# Mutating a minibinder against a bacterial DUF6984 protein

The surface this binder covers on its target, a bacterial DUF6984 domain-containing protein, is a stretch of beta strands bordered by loops. Acidic side chains lie across it, alongside valines, tyrosines, a tryptophan and a phenylalanine, so it offers both negative charge and nonpolar surface.

The target sequence: MSNIRPIRGEELDLIHFLLEKLELDPIDYPVNEMVDEYEGGKMGSISLGGNVNGYAGDLIQAEYVDIDDTPVVITLTQDTEGHLLDLDFWKVDFTKLLEYPTPDKLIFGKTPEG

The starting design, a 76-residue minibinder: QNNKVLNRKEFLAEAKKAKSIREKYYITAHNFRSFKRLLRPADKFGVSEEELERMRDDQFKMEKEVFAEVIAELRQ

A model of the two together, with the target as the first chain:
Amino acid sequence: MSNIRPIRGEELDLIHFLLEKLELDPIDYPVNEMVDEYEGGKMGSISLGGNVNGYAGDLIQAEYVDIDDTPVVITLTQDTEGHLLDLDFWKVDFTKLLEYPTPDKLIFGKTPEG
Amino acid sequence: QNNKVLNRKEFLAEAKKAKSIREKYYITAHNFRSFKRLLRPADKFGVSEEELERMRDDQFKMEKEVFAEVIAELRQ
């Protein structure tokens, strides 16, 4: 279910960390103060204010292991104008996200150094 | 277009074509994310909040079943 609310500090921290990993400047990717929660099983996914009809690709993906040892795929996306669209969480057993990840808990594929 | 949500048959086909479990994860995450975008503004389509929840639960069930099927094939 949709739920518009102020972005949380932990969400902003995660987005900024992901942008830093991409070597992108946060000033070029402003984050909307208001986000919309995706309620598909309460996995923590949010819309960042981009055009939902204009999805134009994934900027970066990371993995996280929740406290129940279940993998979570994290994806930051953009719209056709290059604005941030989603910060998405998919827990692979489709259950609720139990603990929100801090940046130090992110795992980047098998090729973070190449 | 970019927000196309795959039906069960299409999703199963794409998930089977993926060569690795990581790619299968990303396809599943992508399809479910596209579905979540579709459900965002309920008033845009004149669909009640209760019907949207039902549609979400059905999508949940379908994607969970397909993913389990695809993973089971990898473990054979």

The binder's second helix makes most of the starting contacts. Its Y25, T28 and A29 lie against the target's W90, while its R22, R33, K36, R37 and R40 form salt bridges with acidic target residues. The third helix rests mainly on the loops, including the target's F94.

All structures and outcomes here come from computational predictions of the interface, and none is measured. Each trial starts from the best design so far and is compared with it.

1. After R37L, how well does this binder bind? Probably less well than before. Binder R37, on the second helix, lies against the target's Y55 and forms a salt bridge with its D86. Leucine is shorter and uncharged, so it cannot keep that bridge. This is a likely cause, although the variant is not placed reliably enough to read its contacts. R37 stays.

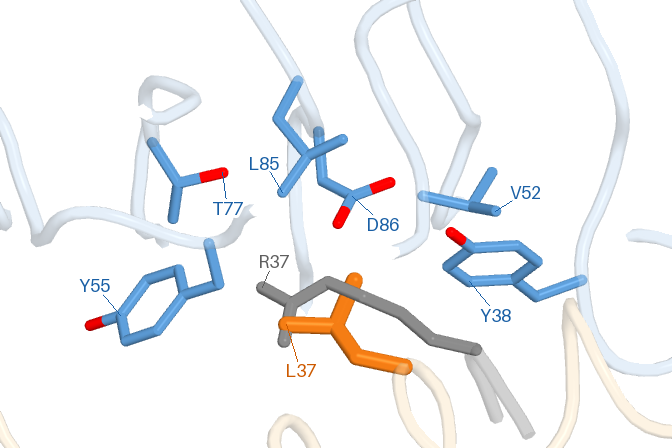
R37L, with the old side chain in gray, the new one in orange and target residues, including Y55, L85 and D86, in blue. Dashes in these pictures mark polar contacts in a single prediction; the text counts only contacts that most of the models share.

2. What happens to binding if we go with P41V? It is predicted to improve greatly. Binder P41 has no lasting contact with the target, and valine only grazes the target's V52 and N53. Elsewhere, binder Y26 gains a hydrogen bond to target E63, and binder F32 and L52 settle against target M43 and M1, respectively. Proline interrupts a helix's backbone hydrogen bonds, so replacing it plausibly lets the second helix seat better. P41V is carried forward.

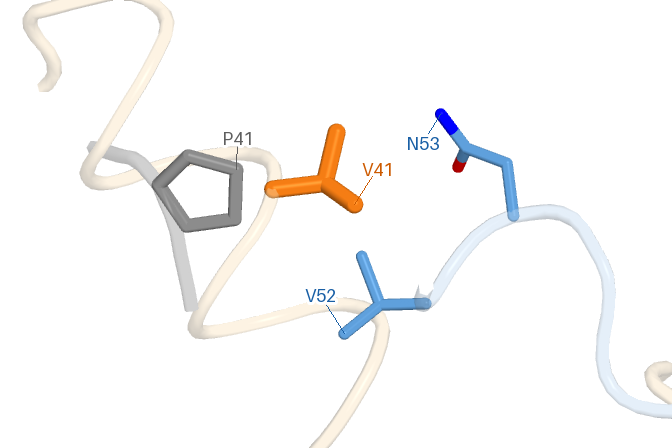
P41V beside target V52 and N53, with the old binder laid onto the new pose.

3. Would you expect R37G to loosen the binder's hold? Yes, the predicted hold loosens sharply. Binder R37 now touches the target's V52, Y55 and L85 while pairing with its D86. Glycine has no side chain to do either job, and its flexibility may also unsettle the helix. The variant has no trustworthy bound arrangement in which to check this, and it is dropped.

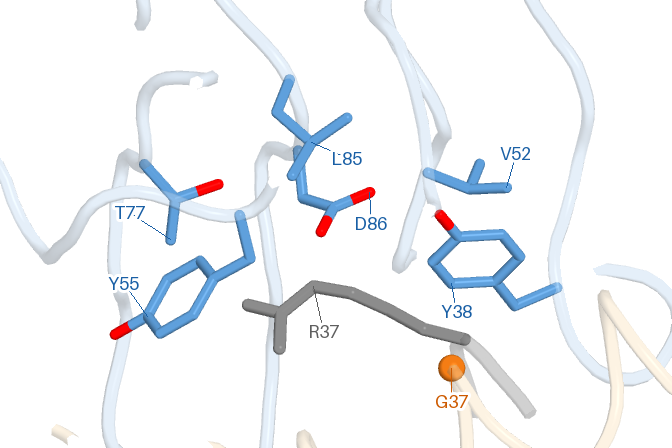
R37G among target V52, Y55, L85 and D86.

4. Does R40H tend to improve or spoil binding? In the predictions, it improves it. On the second helix, binder R40 forms a salt bridge with target D36 and touches target Y38 and S47. Histidine hydrogen-bonds to D36 instead, keeps Y38 and meets the target's S2. Binder K44 gains its own bridge to D36, while binder E49 loses a hydrogen bond to the backbone of target M1. The compact ring may leave room for lysine to take over the charge pairing. R40H is kept.

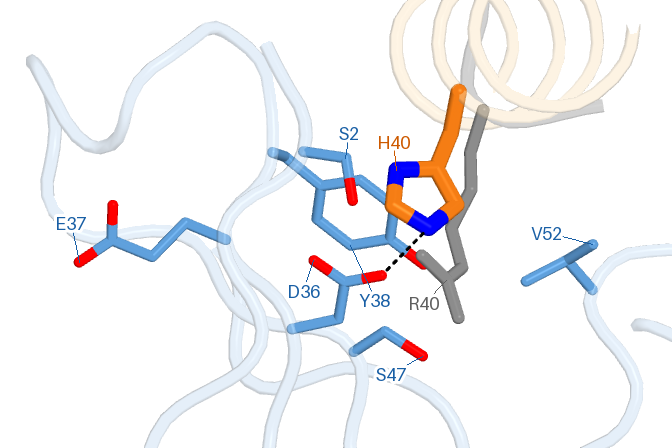
R40H with target S2, D36, Y38 and S47.

5. Is Y26L worth synthesizing if the goal is tighter predicted binding? Probably not, as computed binding looks unchanged. Binder Y26, on the second helix, rests on target Q61 and V73 and hydrogen-bonds to target E63. Leucine retains only the Q61 contact, and contacts at the binder's N-terminus shift as well. The tyrosine's extra interactions seem dispensable, but with no gain the design keeps Y26.

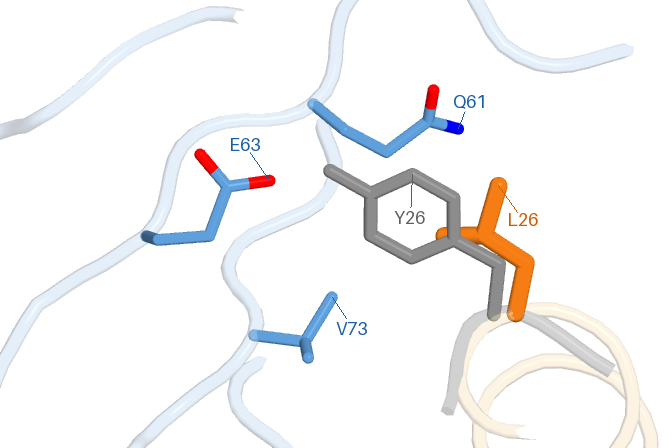
Y26L facing target Q61, E63 and V73.

6. Judge the A29H variant: does binding drop? Yes, computed binding drops. Binder A29 tucks its methyl group against V73 and W90 on the target's strands. Histidine keeps both and adds a hydrogen bond to target Q61. However, binder R22 and Y26 lose their bonds to target E63, and Y26 also leaves V73. The larger side chain appears to cost its neighbors more than it contributes, so A29 stays.

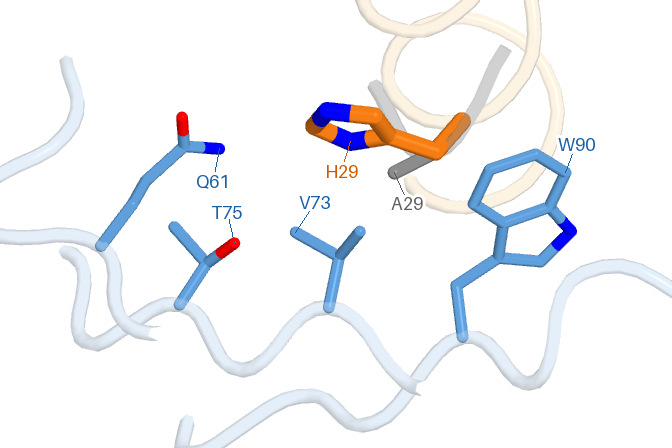
A29H with target Q61, V73, T75 and W90.

7. After N3Y and R37K together, how well does the binder bind? Probably far less well. In the binder's opening loop, N3 hydrogen-bonds to the backbone of target V52 and touches target Y55, whereas tyrosine simply leans on V52. Lysine at binder position 37 preserves the bridge to target D86 but trades the target's Y55 and L85 for its Y38. Charge alone may be insufficient there, though the loss cannot be assigned to either mutation. Neither is kept.

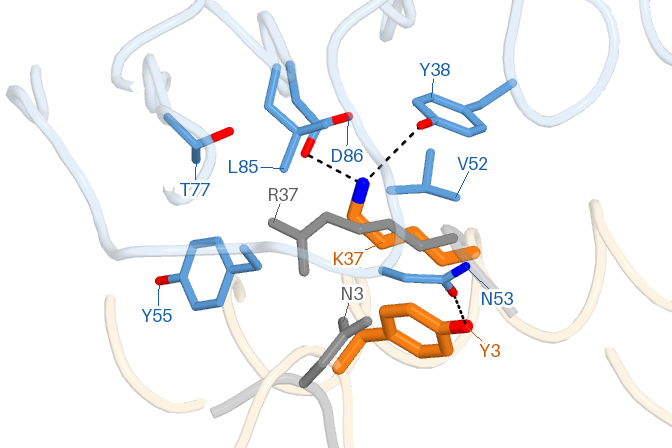
R37K and N3Y with target Y38, V52, Y55, L85 and D86.

8. What happens if we go with F45A and F67L? Predicted binding improves. Binder position 45, on the second helix, has no persistent target contact as either residue. Position 67, on the third helix, touches target W90 before and after. Binder F32 shifts from target M43 to E39, and binder Q1 and E49 lose contacts. These changes do not clearly explain the gain, and neither mutation can take the credit alone. Both are carried forward.

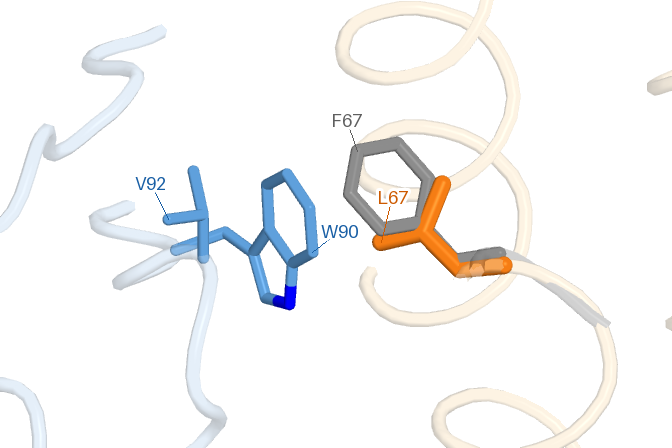
F67L next to target W90 and V92.

9. Would you expect R37V to loosen the hold? Yes, the modelled hold loosens. Valine touches the target's Y38 and V52 but gives up arginine's contacts with Y55, L85 and D86. Binder R33 picks up the bridge to D86 while losing target D58 and T75. A short nonpolar residue seems to leave a vacancy that its neighbor fills only at a price. R37 remains.

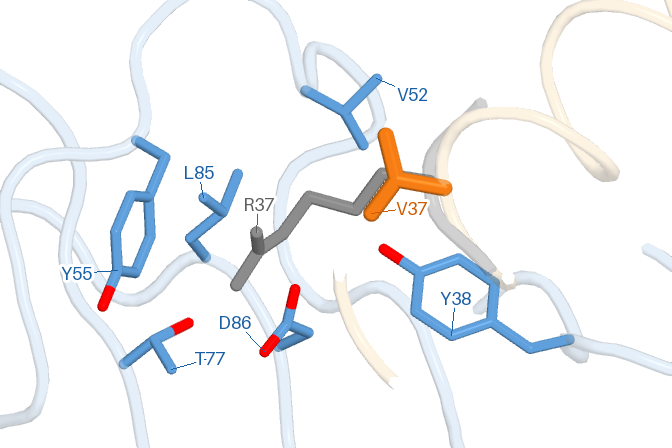
R37V among target Y38, V52, Y55 and D86.

10. Does K24A tend to help or spoil binding? It is predicted to do neither. Although binder position 24 is on the second helix, neither lysine nor alanine makes regular contact with the target, which probably explains the indifference. Elsewhere, binder F32 regains target M43 and binder E53 loses target M1. The best design so far is unchanged.

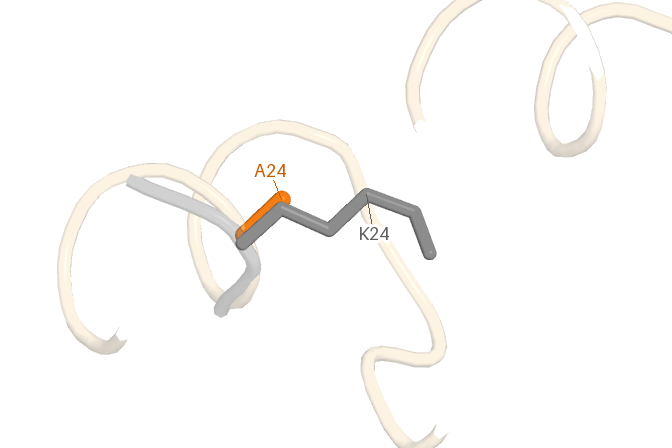
K24A, with no target residue close enough to be drawn.

11. Is a variant with A29W and F32W worth making for tighter predicted binding? No, it is expected to bind far worse. Both mutations add contacts from the second helix: binder W29 reaches target Q61 and T75 as well as V73 and W90, and binder W32 adds a hydrogen bond to target E39. Yet binder Y26 loses the target's Q61, E63 and V73. The resemblance to A29H suggests crowding at position 29, although F32W may share the blame. Both are discarded.

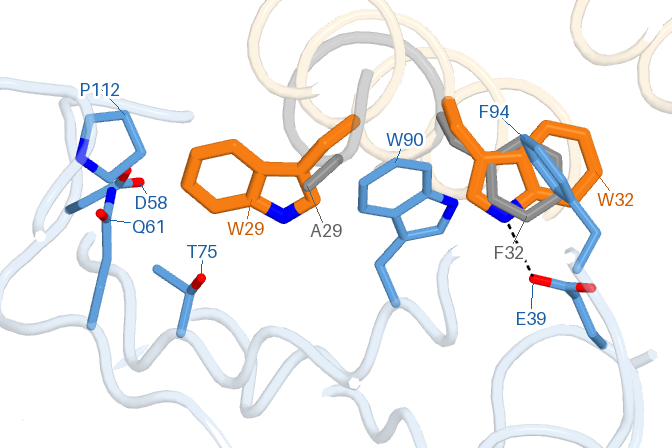
A29W and F32W with target E39, Q61, T75, W90 and F94.

12. Judge D43T with E53R: does binding drop? No, it is predicted to hold steady. On the binder's second helix, D43 hydrogen-bonds to the backbone of target S2, while threonine rests against target M1. On the third helix, E53 lies against that same M1, which arginine only brushes. Binder L39 and R56 also pick up M1, so contacts around the target's N-terminus may be interchangeable. Neither mutation is adopted.

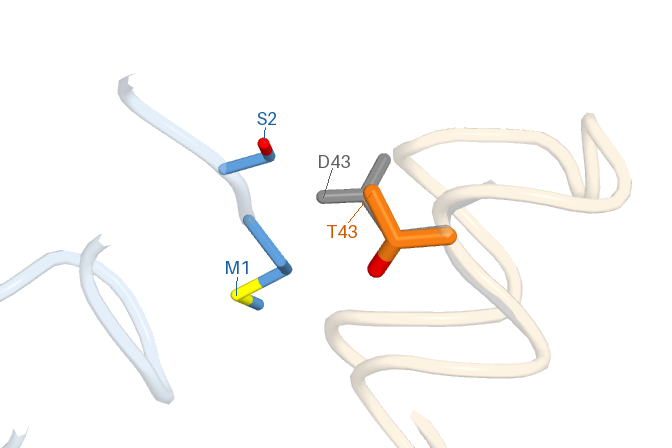
D43T beside target M1 and S2.

13. After Y26V and F32R, how well does the binder bind? Probably about as well as before. Valine at binder position 26 loses target E63 and V73 and scarcely reaches Q61. Arginine at position 32 still lies along the target's W90 and F94, as phenylalanine does, and forms a salt bridge with its E39. A gain may offset a loss, or both mutations may be nearly neutral. The design keeps Y26 and F32.

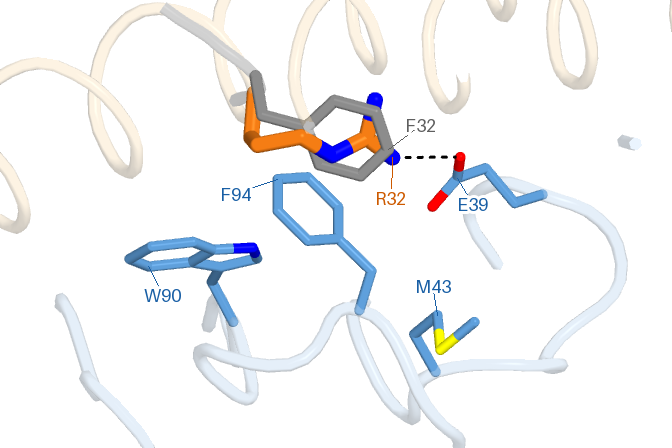
F32R with target E39, M43, W90 and F94.

14. What happens to binding with E49K and R56N? Nothing really, as the prediction is roughly unchanged. Both sit on the binder's third helix, where position 49 only skims target M1 with either charge. Binder R56 touches target E39 but also lies near the positive target K42. Asparagine removes that likely repulsion along with most of the E39 contact, perhaps an even trade. The pair is set aside.

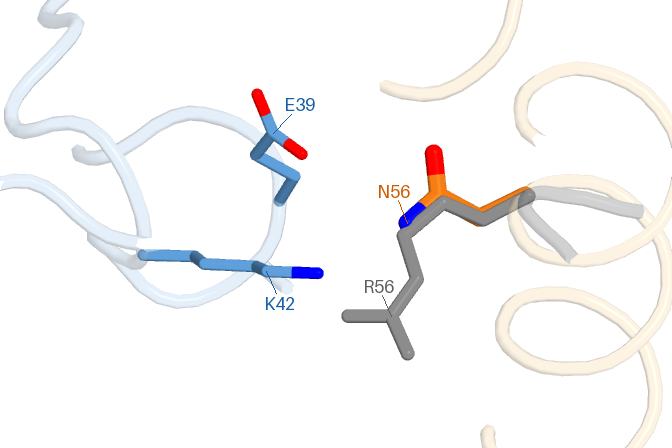
R56N near target E39 and K42.

15. Would you expect K44R to loosen the hold? No, the computed hold is about the same. Binder K44, on the second helix, hydrogen-bonds to target S2 and pairs with target D36. Arginine gives up both and makes only glancing contact with target V52. The contacts do not explain why this costs so little, and the result cautions against crediting the K44 bridge for the gain from R40H. K44 stays.

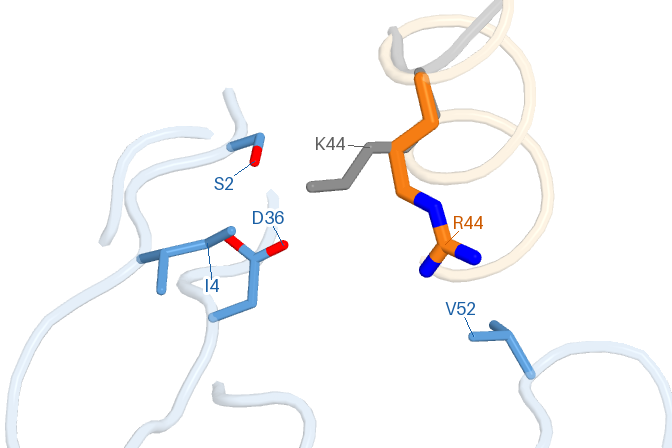
K44R with target S2, I4, D36 and V52.

16. Does R33K tend to improve or spoil binding? In the predictions, it seems to do neither. Binder R33 reaches from the second helix to bridge the target's D58 and D88 and hydrogen-bond to its T75. Lysine keeps the D58 bridge and still lies against target T75, T77 and D88. A long, positive side chain appears sufficient for this acidic patch. R33 is retained.

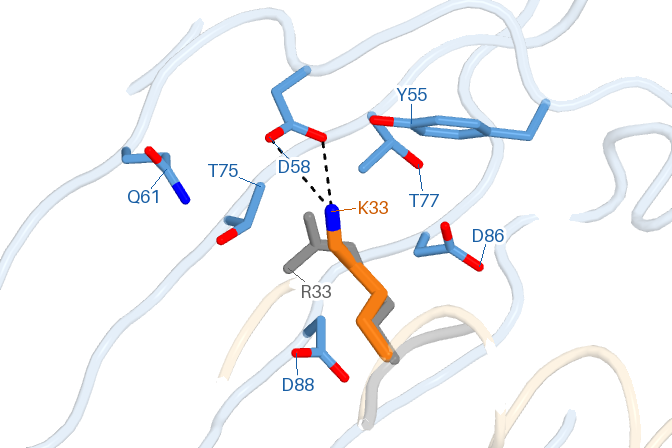
R33K among target D58, T75, T77 and D88.

17. Is H40W worth synthesizing for tighter predicted binding? Probably not, since modelled binding barely changes. Like histidine, tryptophan at this binder position hydrogen-bonds to target D36 and rests on target Y38, though it exchanges the target's S2 for V52. Both side chains offer an aromatic ring with an NH donor, which may be why they fare alike. H40 stays.

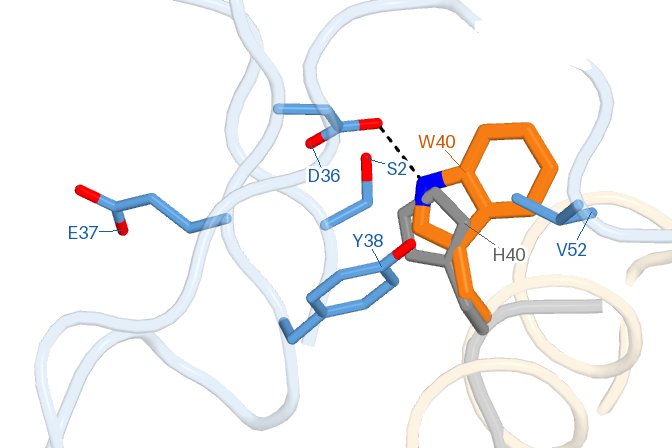
H40W with target S2, D36, Y38 and V52.

The best design overall is the one from trial 8, carrying R40H, P41V, F45A and F67L. It ranks far above the start in predicted binding, and its interface is modelled with confidence.

Its sequence: QNNKVLNRKEFLAEAKKAKSIREKYYITAHNFRSFKRLLHVADKAGVSEEELERMRDDQFKMEKEVLAEVIAELRQ

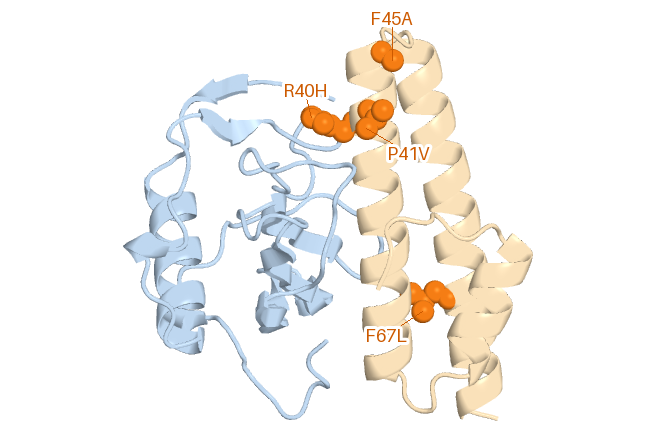
The final complex, with the target in pale blue, the binder in pale orange and the side chains that differ from the start as orange spheres.

What does this target want from a binder? The predictions favor a helix that brings positive side chains to its acidic residues. Binder R37 is the clearest case, pairing with target D86 while lying against target Y55 and L85. Leucine, valine and glycine all fare worse there, as does lysine when combined with N3Y. Binder position 33, by target D58 and D88, accepts arginine or lysine. At position 40, facing target D36 and Y38, a hydrogen-bonding ring is favored: histidine outranks arginine, and tryptophan does about as well as histidine.

The nonpolar side of the interface centers on the target's W90 and F94, covered by binder residues including Y25, T28, A29, F32, F60 and L67. The predictions favor keeping position 29 small, and they support L67 as a pair with A45. Binder Y25, T28 and F60, like the salt-bridging R22 and K36, are never varied, so their importance is untested. Positions 24, 26 and 44 tolerate the substitutions tried.

The things to avoid, by these predictions, are proline at binder position 41, bulk at position 29 and the loss of arginine at position 37. A larger side chain can gain contacts while its neighbors lose theirs, so each mutation is best judged across the whole interface.